Designing a minibinder against an Hpt domain-containing protein

The target is an Hpt domain-containing protein from Paraburkholderia fungorum, possibly just one domain of it.

Target sequence: MRLDDPRGDVALTTSELRALGNAIHELACGDVDMAHHFMRLLIDTNRTTLTALCDAVHRSSWDQMCSAAHKLAGSMRMLDCTNSLAVLAQFETMARRHQRDHVLAVLPAIIDLVGNLESALYSLLAGTEHTDYPVRSS

Starting binder, 70 residues: MKTRKERKKEALDDKYDAAKKILIEAGAPPEIVSGAYNVYKSFESRIKNGDDVDDDDVDKQFKFIINLAN

Folding the sequences together gives this model.
């Protein structure tokens, strides 16, 4: 049933987007405004952490590589992004072993998965930014 | 004598203080520390408005913020 997809890990499917939105709204306990805050926080935090990861790779700062990869993995774990966890775990192992060529080879895959998640979060924010005007309480 | 609202506020304050200490010890960047404050202010507002705030929901949201720093 599985077909080879030349872009198999480029973008989240519709099912994955729905699951992501459901996970964030569950984290926010049904509070739409808090869900939006969490989506923006995820975007900002993952972007900052990815920059730190790239900088650490550039400087061969192994402890900072492990720390940044661990933080990204935590973010993905809360969002049930299982495939992303495997790549990040491999990166962290290579960084612990000071395997520069290996971390350089894997880094593009991490950039892609963070970018794909960021695009998905923006799509979810666009879908929820047009909520009805809040009902004022008496 | 403490009201229900006052007890909920005290529990929220305690959970925020604990989360903030964890974030500071982890060296969390400003956007994550600000995220914890936003969670706190959101629940504080709900308690002041008389909403029924579930302590498990408070714990879940602070855990999310802490995990971003972890």
């Amino acid at each position: 049933m599985r077909l080879d997809d030349p872009r198999g890990d480029v973008a989240l499917t519709t099912s994955e987007l729905r699951a992501l939105g459901n996970a964030i709204h569950e984290l926010a306990c049904g509070d739409v405004d808090m869900a939006h805050h969490f989506m923006r926080l995820l975007i900002d935090t993952n972007r900052t952490t990815l920059t730190a990861l790239c900088d650490a790779v550039h400087r061969s700062s192994w402890d900072q590589m492990c720390s940044a990869a661990h933080k990204l993995a935590g973010s993905m774990r809360m969002l049930d992004c299982t495939n992303s966890l495997a790549v990040l775990a491999q990166f962290e192992t290579m960084a612990r072993r000071h395997q520069r060529d290996h971390v350089l080879a894997v880094l593009p895959a991490i950039i892609d998965l963070v970018g794909n998640l960021e695009s998905a979060l923006y799509s979810l924010l666009a879908g929820t930014e047009h909520t009805d005007y809040p009902v004022r309480s008496s | 004598m403490k009201t229900r609202k006052e007890r909920k506020k005290e529990a929220l304050d305690d959970k925020y203080d604990a989360a903030k200490k964890i974030l500071i010890e982890a060296g969390a960047p400003p956007e994550i520390v600000s995220g914890a404050y936003n969670v706190y202010k959101s629940f504080e507002s709900r308690i002041k408005n008389g909403d029924d705030v579930d302590d498990d929901d408070v714990d879940k949201q602070f855990k999310f913020i802490i995990n971003l720093a972890n």

The site is mostly helical. The target offers hydrophobic L27, A28, M34, F38, L41, L42 and M78, alongside H37, T45, H70, K71, G74 and S75, with C29 and D31 on a loop. The binder faces it with helices 2 and 3.

All structures and outcomes here are computed predictions, not laboratory measurements. Each design makes swaps in the incumbent, the best binder so far.

Design 1. Problem: Binder S42 on helix 2 grazes target D31 and M34, while K60 on helix 3 rests against target L27. Do S42N and K60R improve affinity? Solution: Yes, predicted affinity is better, and both swaps carry forward. N42 hydrogen-bonds to target D31 and packs against M34, while R60 eases off target L27. The longer amide plausibly reaches the carboxylate better, though neither swap is tested alone.

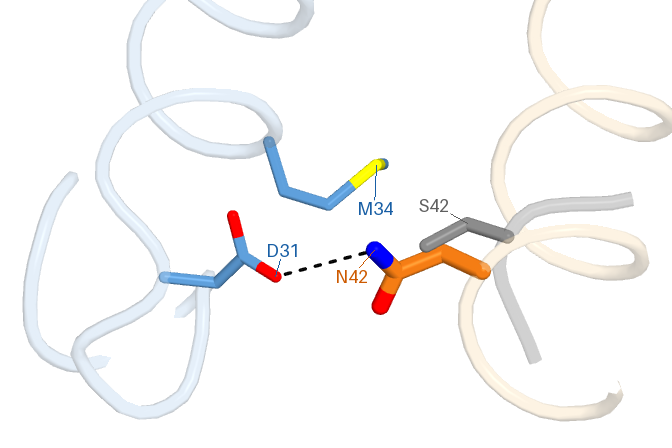
S42N beside target D31 and M34, with the old side chain gray, the new one orange and target residues blue. Throughout, dashed lines are the polar contacts of just the one model drawn; the text follows the consensus of the predictions, so the two can differ.

Design 2. Problem: On helix 2, I32 skims target T45 and N38 skims target M34 and H37; the binder's terminal N70 brushes target H70 and K71. How do I32V, N38K and N70Q affect the bound state? Solution: The modelled bound state is stabilised, and all three join the incumbent. V32 and Q70 make only light contact, but K38 lies against target M34 and H37. Its long hydrocarbon stem may supply the gain, though the credit cannot be separated.

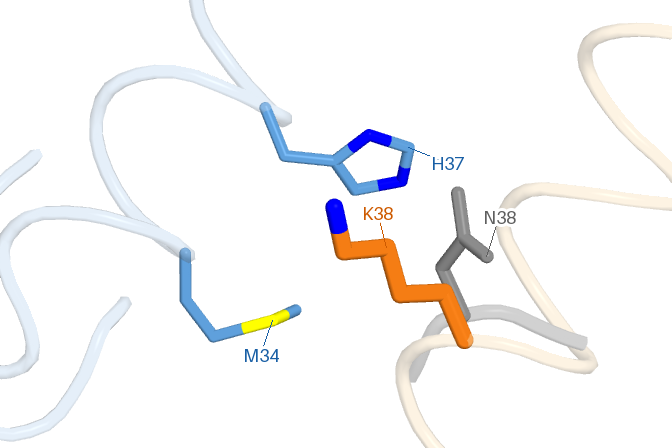
N38K beside target M34 and H37.

Design 3. Problem: L68 on helix 3 packs against target L41 and T45. Does L68V cost any binding? Solution: Yes, predicted binding falls, so the incumbent stays. V68 keeps target T45 but loses L41, suggesting that valine is too short to cover this hydrophobic patch.

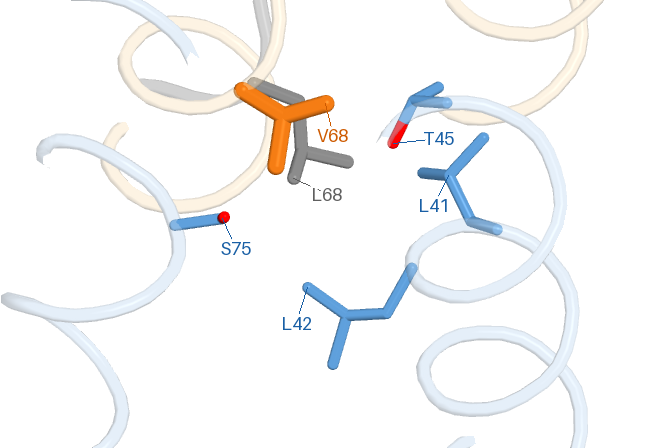
L68V with target L41, L42, T45 and S75.

Design 4. Problem: Binder V32 lightly touches target L41 and T45. Verdict on V32A? Solution: Detrimental in the prediction, so valine stays. A32 has no consistent target contact, although binder I65 now meets target L41. Even a light hydrophobic touch may be useful here.

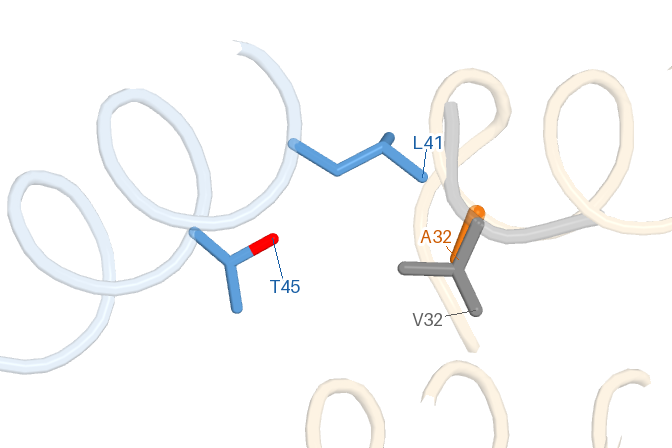
V32A beside target L41 and T45.

Design 5. Problem: F64 on helix 3 nestles among target L27, F38 and L42. F43 on helix 2 grazes target C29, and Q70 brushes target H70 and K71. Do F43Y, F64I and Q70V strengthen or weaken the complex? Solution: They greatly weaken the predicted complex and are dropped. The binder cannot be placed reliably, leaving no contacts to interpret. Losing the ring of F64 is one possible cause.

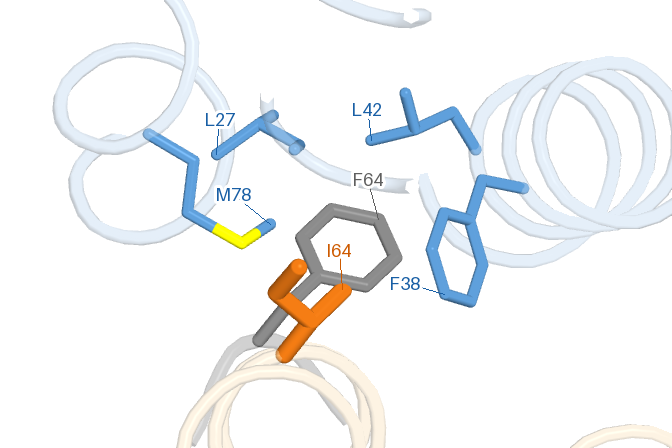
F64I with target L27, F38, L42 and M78.

Design 6. Problem: On helix 3, D57 sits against target C29, and L68 against target L41 and T45. Does the variant with D57F and L68Q bind more tightly? Solution: No, predicted binding is far weaker, and the incumbent stands. No dependable bound arrangement emerges. A polar amide may suit target L41 poorly, but the bulky F57 could also be responsible.

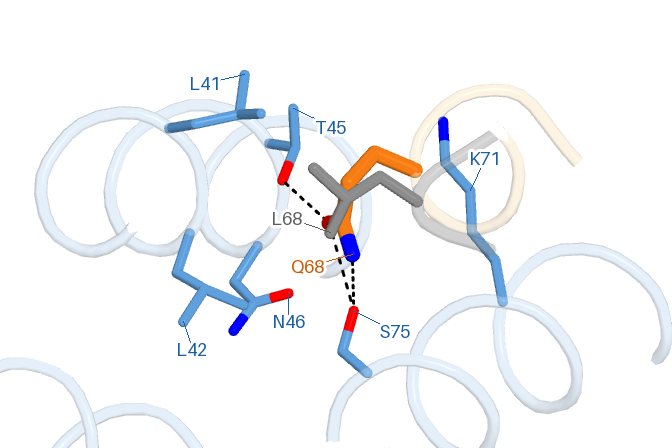
L68Q with target L41, L42, T45, N46, K71 and S75.

Design 7. Problem: Binder N42 hydrogen-bonds to target D31 and touches M34. On helix 3, I65 meets target F38, and L68 meets target L41 and T45. Do N42E, I65L and L68I improve affinity? Solution: No, computed affinity is poorer, and none is kept. E42 puts a negative charge near target D31, L65 only skims target F38 and L41, and I68 loses target T45. Binder E31 also sits near target D44. Charge repulsion and looser packing may both contribute.

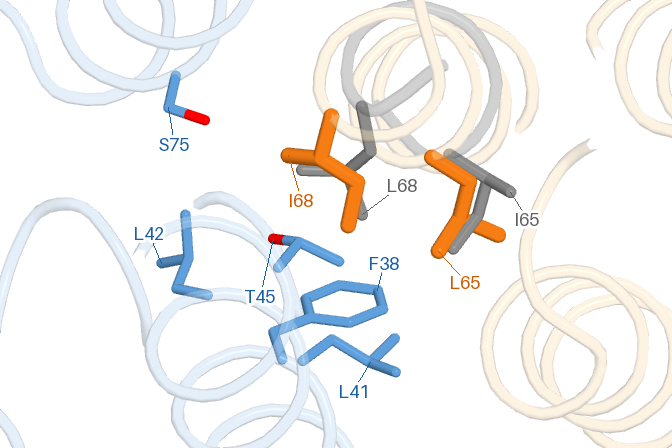
L68I and I65L with target F38, L41, L42, T45 and S75.

Design 8. Problem: Binder K38 lies along target M34 and H37, and F64 contacts target L27, F38 and L42. What do K38V and F64A do to the bound state? Solution: The model strongly destabilises it, so both are discarded. V38 retains only target H37, while A64 touches target L27 and M78 but loses F38 and L42. The shorter side chains probably leave gaps that new contacts elsewhere cannot offset.

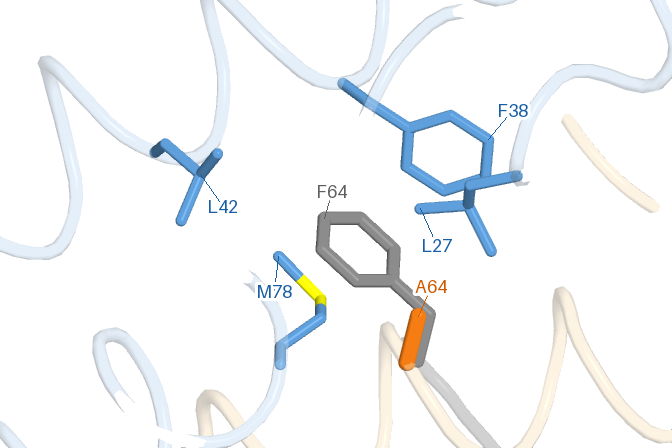
F64A with target L27, F38, L42 and M78.

Design 9. Problem: Binder F43 grazes target C29, and binder D57 rests against it. Do F43Q and D57E cost any binding? Solution: No, predicted binding roughly holds, and the incumbent stays. Both replacements touch target C29 much as before, suggesting that this edge of the site tolerates some variety.

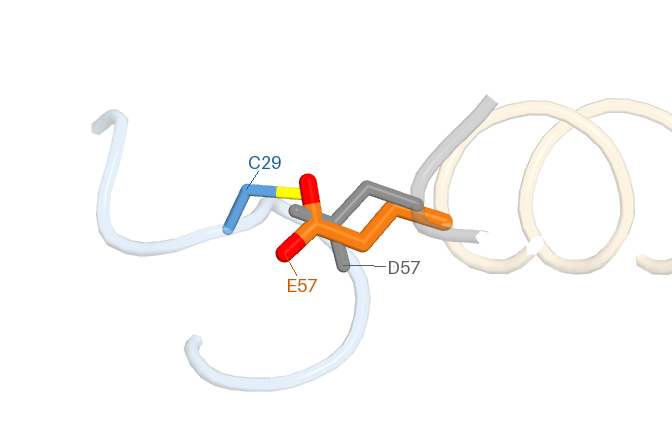
D57E beside target C29.

Design 10. Problem: Binder V32 skims target L41 and T45, R46 on helix 2 brushes target C29, and A69 on helix 3 grazes target K71. Verdict on V32L, R46E and A69P? Solution: Highly detrimental to predicted binding, and all are dropped. The binder's placement is too uncertain for contacts to explain why. Proline lacks a backbone NH and may disturb the helix end, but it is not tested alone.

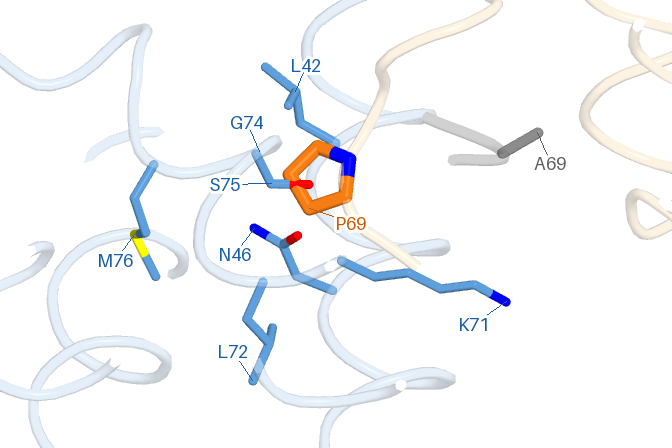
A69P, laid onto the earlier design's pose, with target residues including L42, K71, G74 and S75.

Design 11. Problem: V39 on helix 2 presses against target F38, and Q70 brushes target H70 and K71. Do V39M and Q70Y strengthen or weaken the complex? Solution: They sharply weaken the modelled complex, and neither is kept. M39 touches target M34 as well as F38, while Y70 skims target S67 and K71. These contacts do not explain the loss.

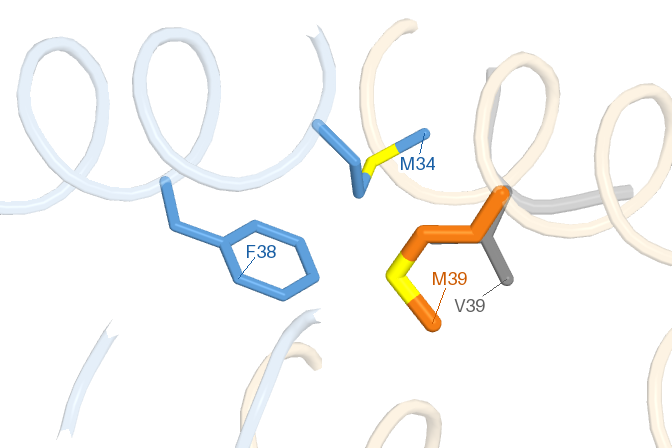
V39M beside target M34 and F38.

Design 12. Problem: E31 on helix 2 touches target L41, N42 engages target D31 and M34, and F64 sits among target L27, F38 and L42. Does the variant with E31R, N42S and F64W bind more tightly? Solution: No, binding is expected to be far weaker, so the incumbent remains. R31 gains a salt bridge to target D44 and W64 adds target M78, but S42 loses the hydrogen bond and binder K38 leaves target M34. Those losses, or tryptophan's bulk, may outweigh the additions.

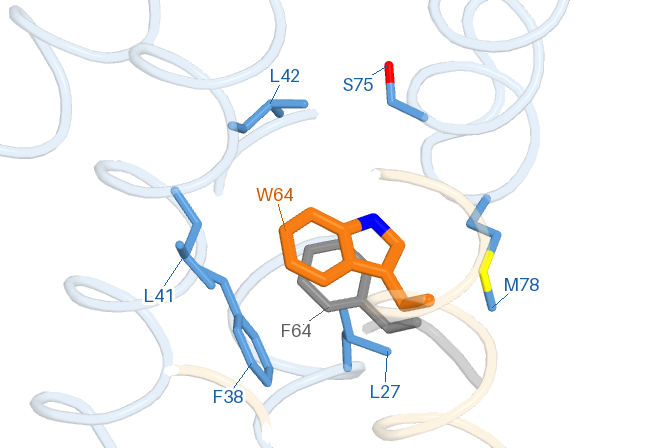
F64W with target L27, F38, L41, L42, S75 and M78.

Design 13. Problem: G35 on helix 2 only just reaches target H37 and L41. Does G35S improve affinity? Solution: Yes, predicted affinity is better, and this design becomes the incumbent. S35 hydrogen-bonds to target H37 and packs against both H37 and L41. Serine probably fills a small gap while offering the histidine a polar partner.

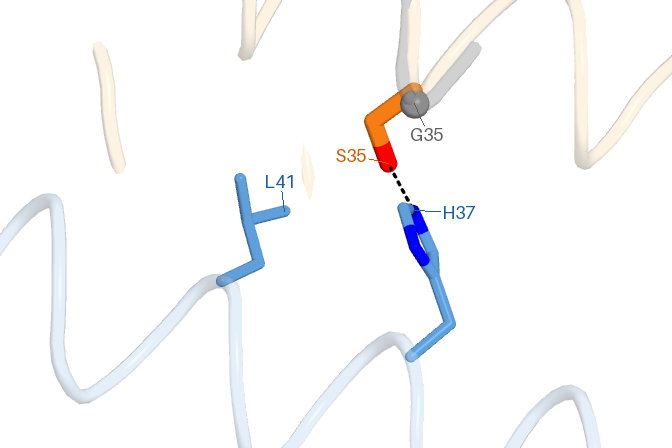
G35S beside target H37 and L41.

Design 14. Problem: In this incumbent, F64 contacts target L27, F38, L42 and M78. How does F64I alone affect the bound state? Solution: The computed bound state is greatly destabilised, so phenylalanine stays. I64 loses target L42, binder N67 leaves target G74, and binder L68 trades target S75 for M78. Hydrophobicity alone appears insufficient: the pocket seems to suit the reach and flat shape of a phenyl ring.

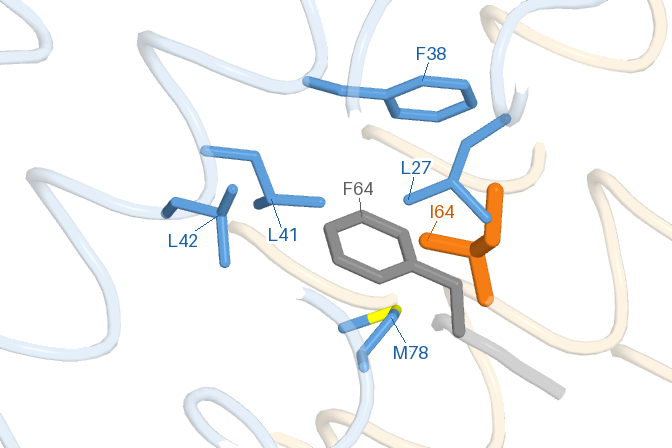
F64I with target L27, F38, L41, L42 and M78.

Design 15. Problem: Binder S35 hydrogen-bonds to target H37 and rests against L41. Does S35L cost any binding? Solution: Yes, the predicted loss is large, and serine stays. L35 touches target H37, F38 and L41, but the hydrogen bond disappears and binder K38 loses target M34. Despite added contacts elsewhere, leucine may crowd a spot better suited to a small residue.

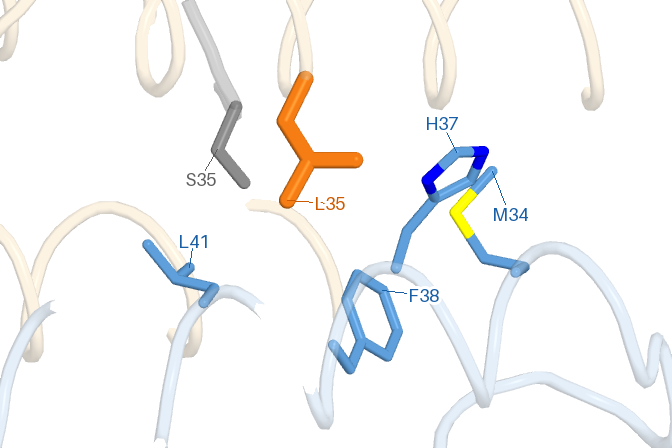
S35L with target M34, H37, F38 and L41.

Design 16. Problem: On helix 3, Q61 hydrogen-bonds to the backbone of target L27 and packs against L27 and F38, while N67 meets target G74. Verdict on Q61E and N67S? Solution: Detrimental in the model, and both are dropped. S67 still meets target G74, but E61 keeps only target F38, and binder L68 loses target S75. Charged glutamate cannot donate a hydrogen bond as glutamine can, a plausible cause that this pair does not isolate.

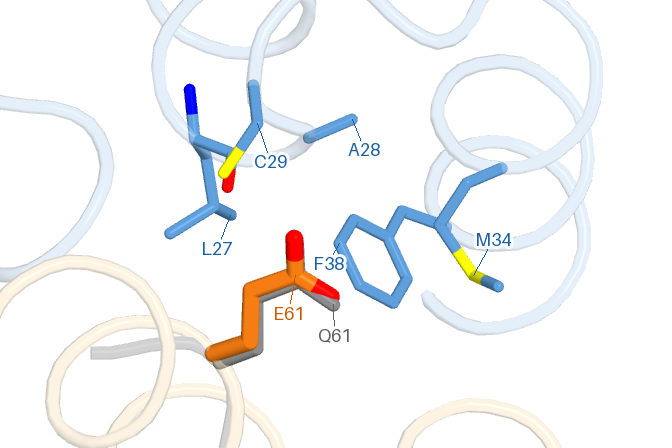
Q61E with target L27, A28, C29, M34 and F38.

Design 17. Problem: Binder E31 grazes target L41, while binder S35 and N42 hydrogen-bond to target H37 and D31 respectively. Do E31M, S35Y and N42V strengthen or weaken the complex? Solution: They are predicted to weaken it greatly, and the incumbent holds. No trustworthy placement is found. Replacing two hydrogen-bonding residues, one with a large ring, may be the reason.

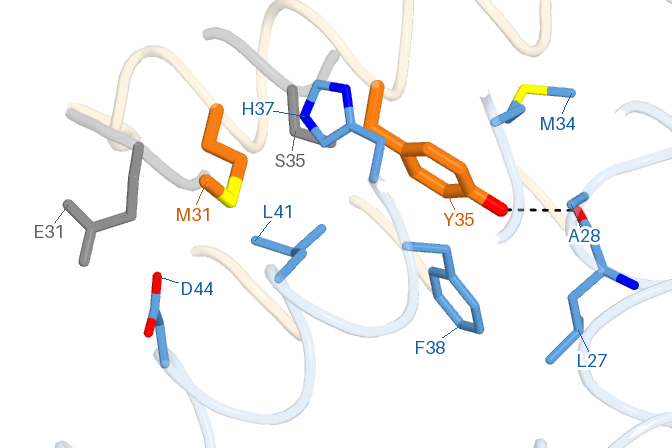
S35Y and E31M with target residues including M34, H37, F38, L41 and D44.

The best binder overall is design 13, carrying I32V, G35S, N38K, S42N, K60R and N70Q. Its predicted binding is far better than the starting design's, and its interface is modelled with confidence.

Final sequence: MKTRKERKKEALDDKYDAAKKILIEAGAPPEVVSSAYKVYKNFESRIKNGDDVDDDDVDRQFKFIINLAQ

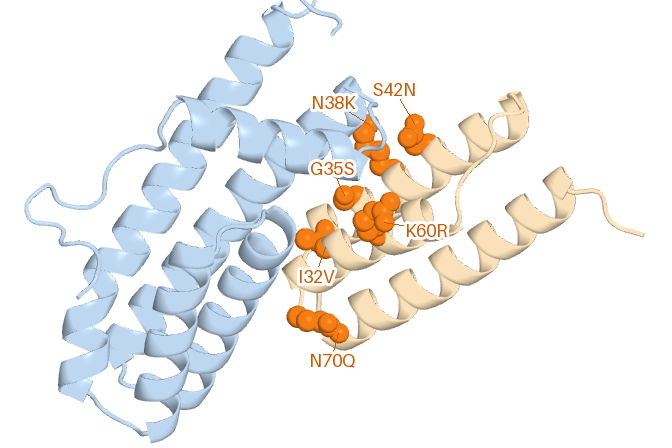
The final complex, with the target pale blue, the binder pale orange and side chains that differ from the start as orange spheres.

What does this target want from a binder? The predictions favor a hydrophobic centre on helix 3: phenylalanine at 64 among target L27, F38, L42 and M78, with leucine at 68 reaching target L41. Binder V39 and I65 add packing against target F38, and valine does better than alanine at 32.

Around that centre, they favor a small serine at 35 for target H37. On evidence from combined swaps, they also favor asparagine at 42 for target D31, glutamine at 61 for the backbone of target L27, and a long lysine at 38 across target M34 and H37. Binder positions 43 and 57 appear to allow some variation.

The predictions argue against smaller side chains at binder positions 64 and 68, bulk at 35 and, less certainly, negative charge at 42 or 61. Added contacts alone are no guarantee of better predicted binding, especially when a hydrogen bond is given up along the way.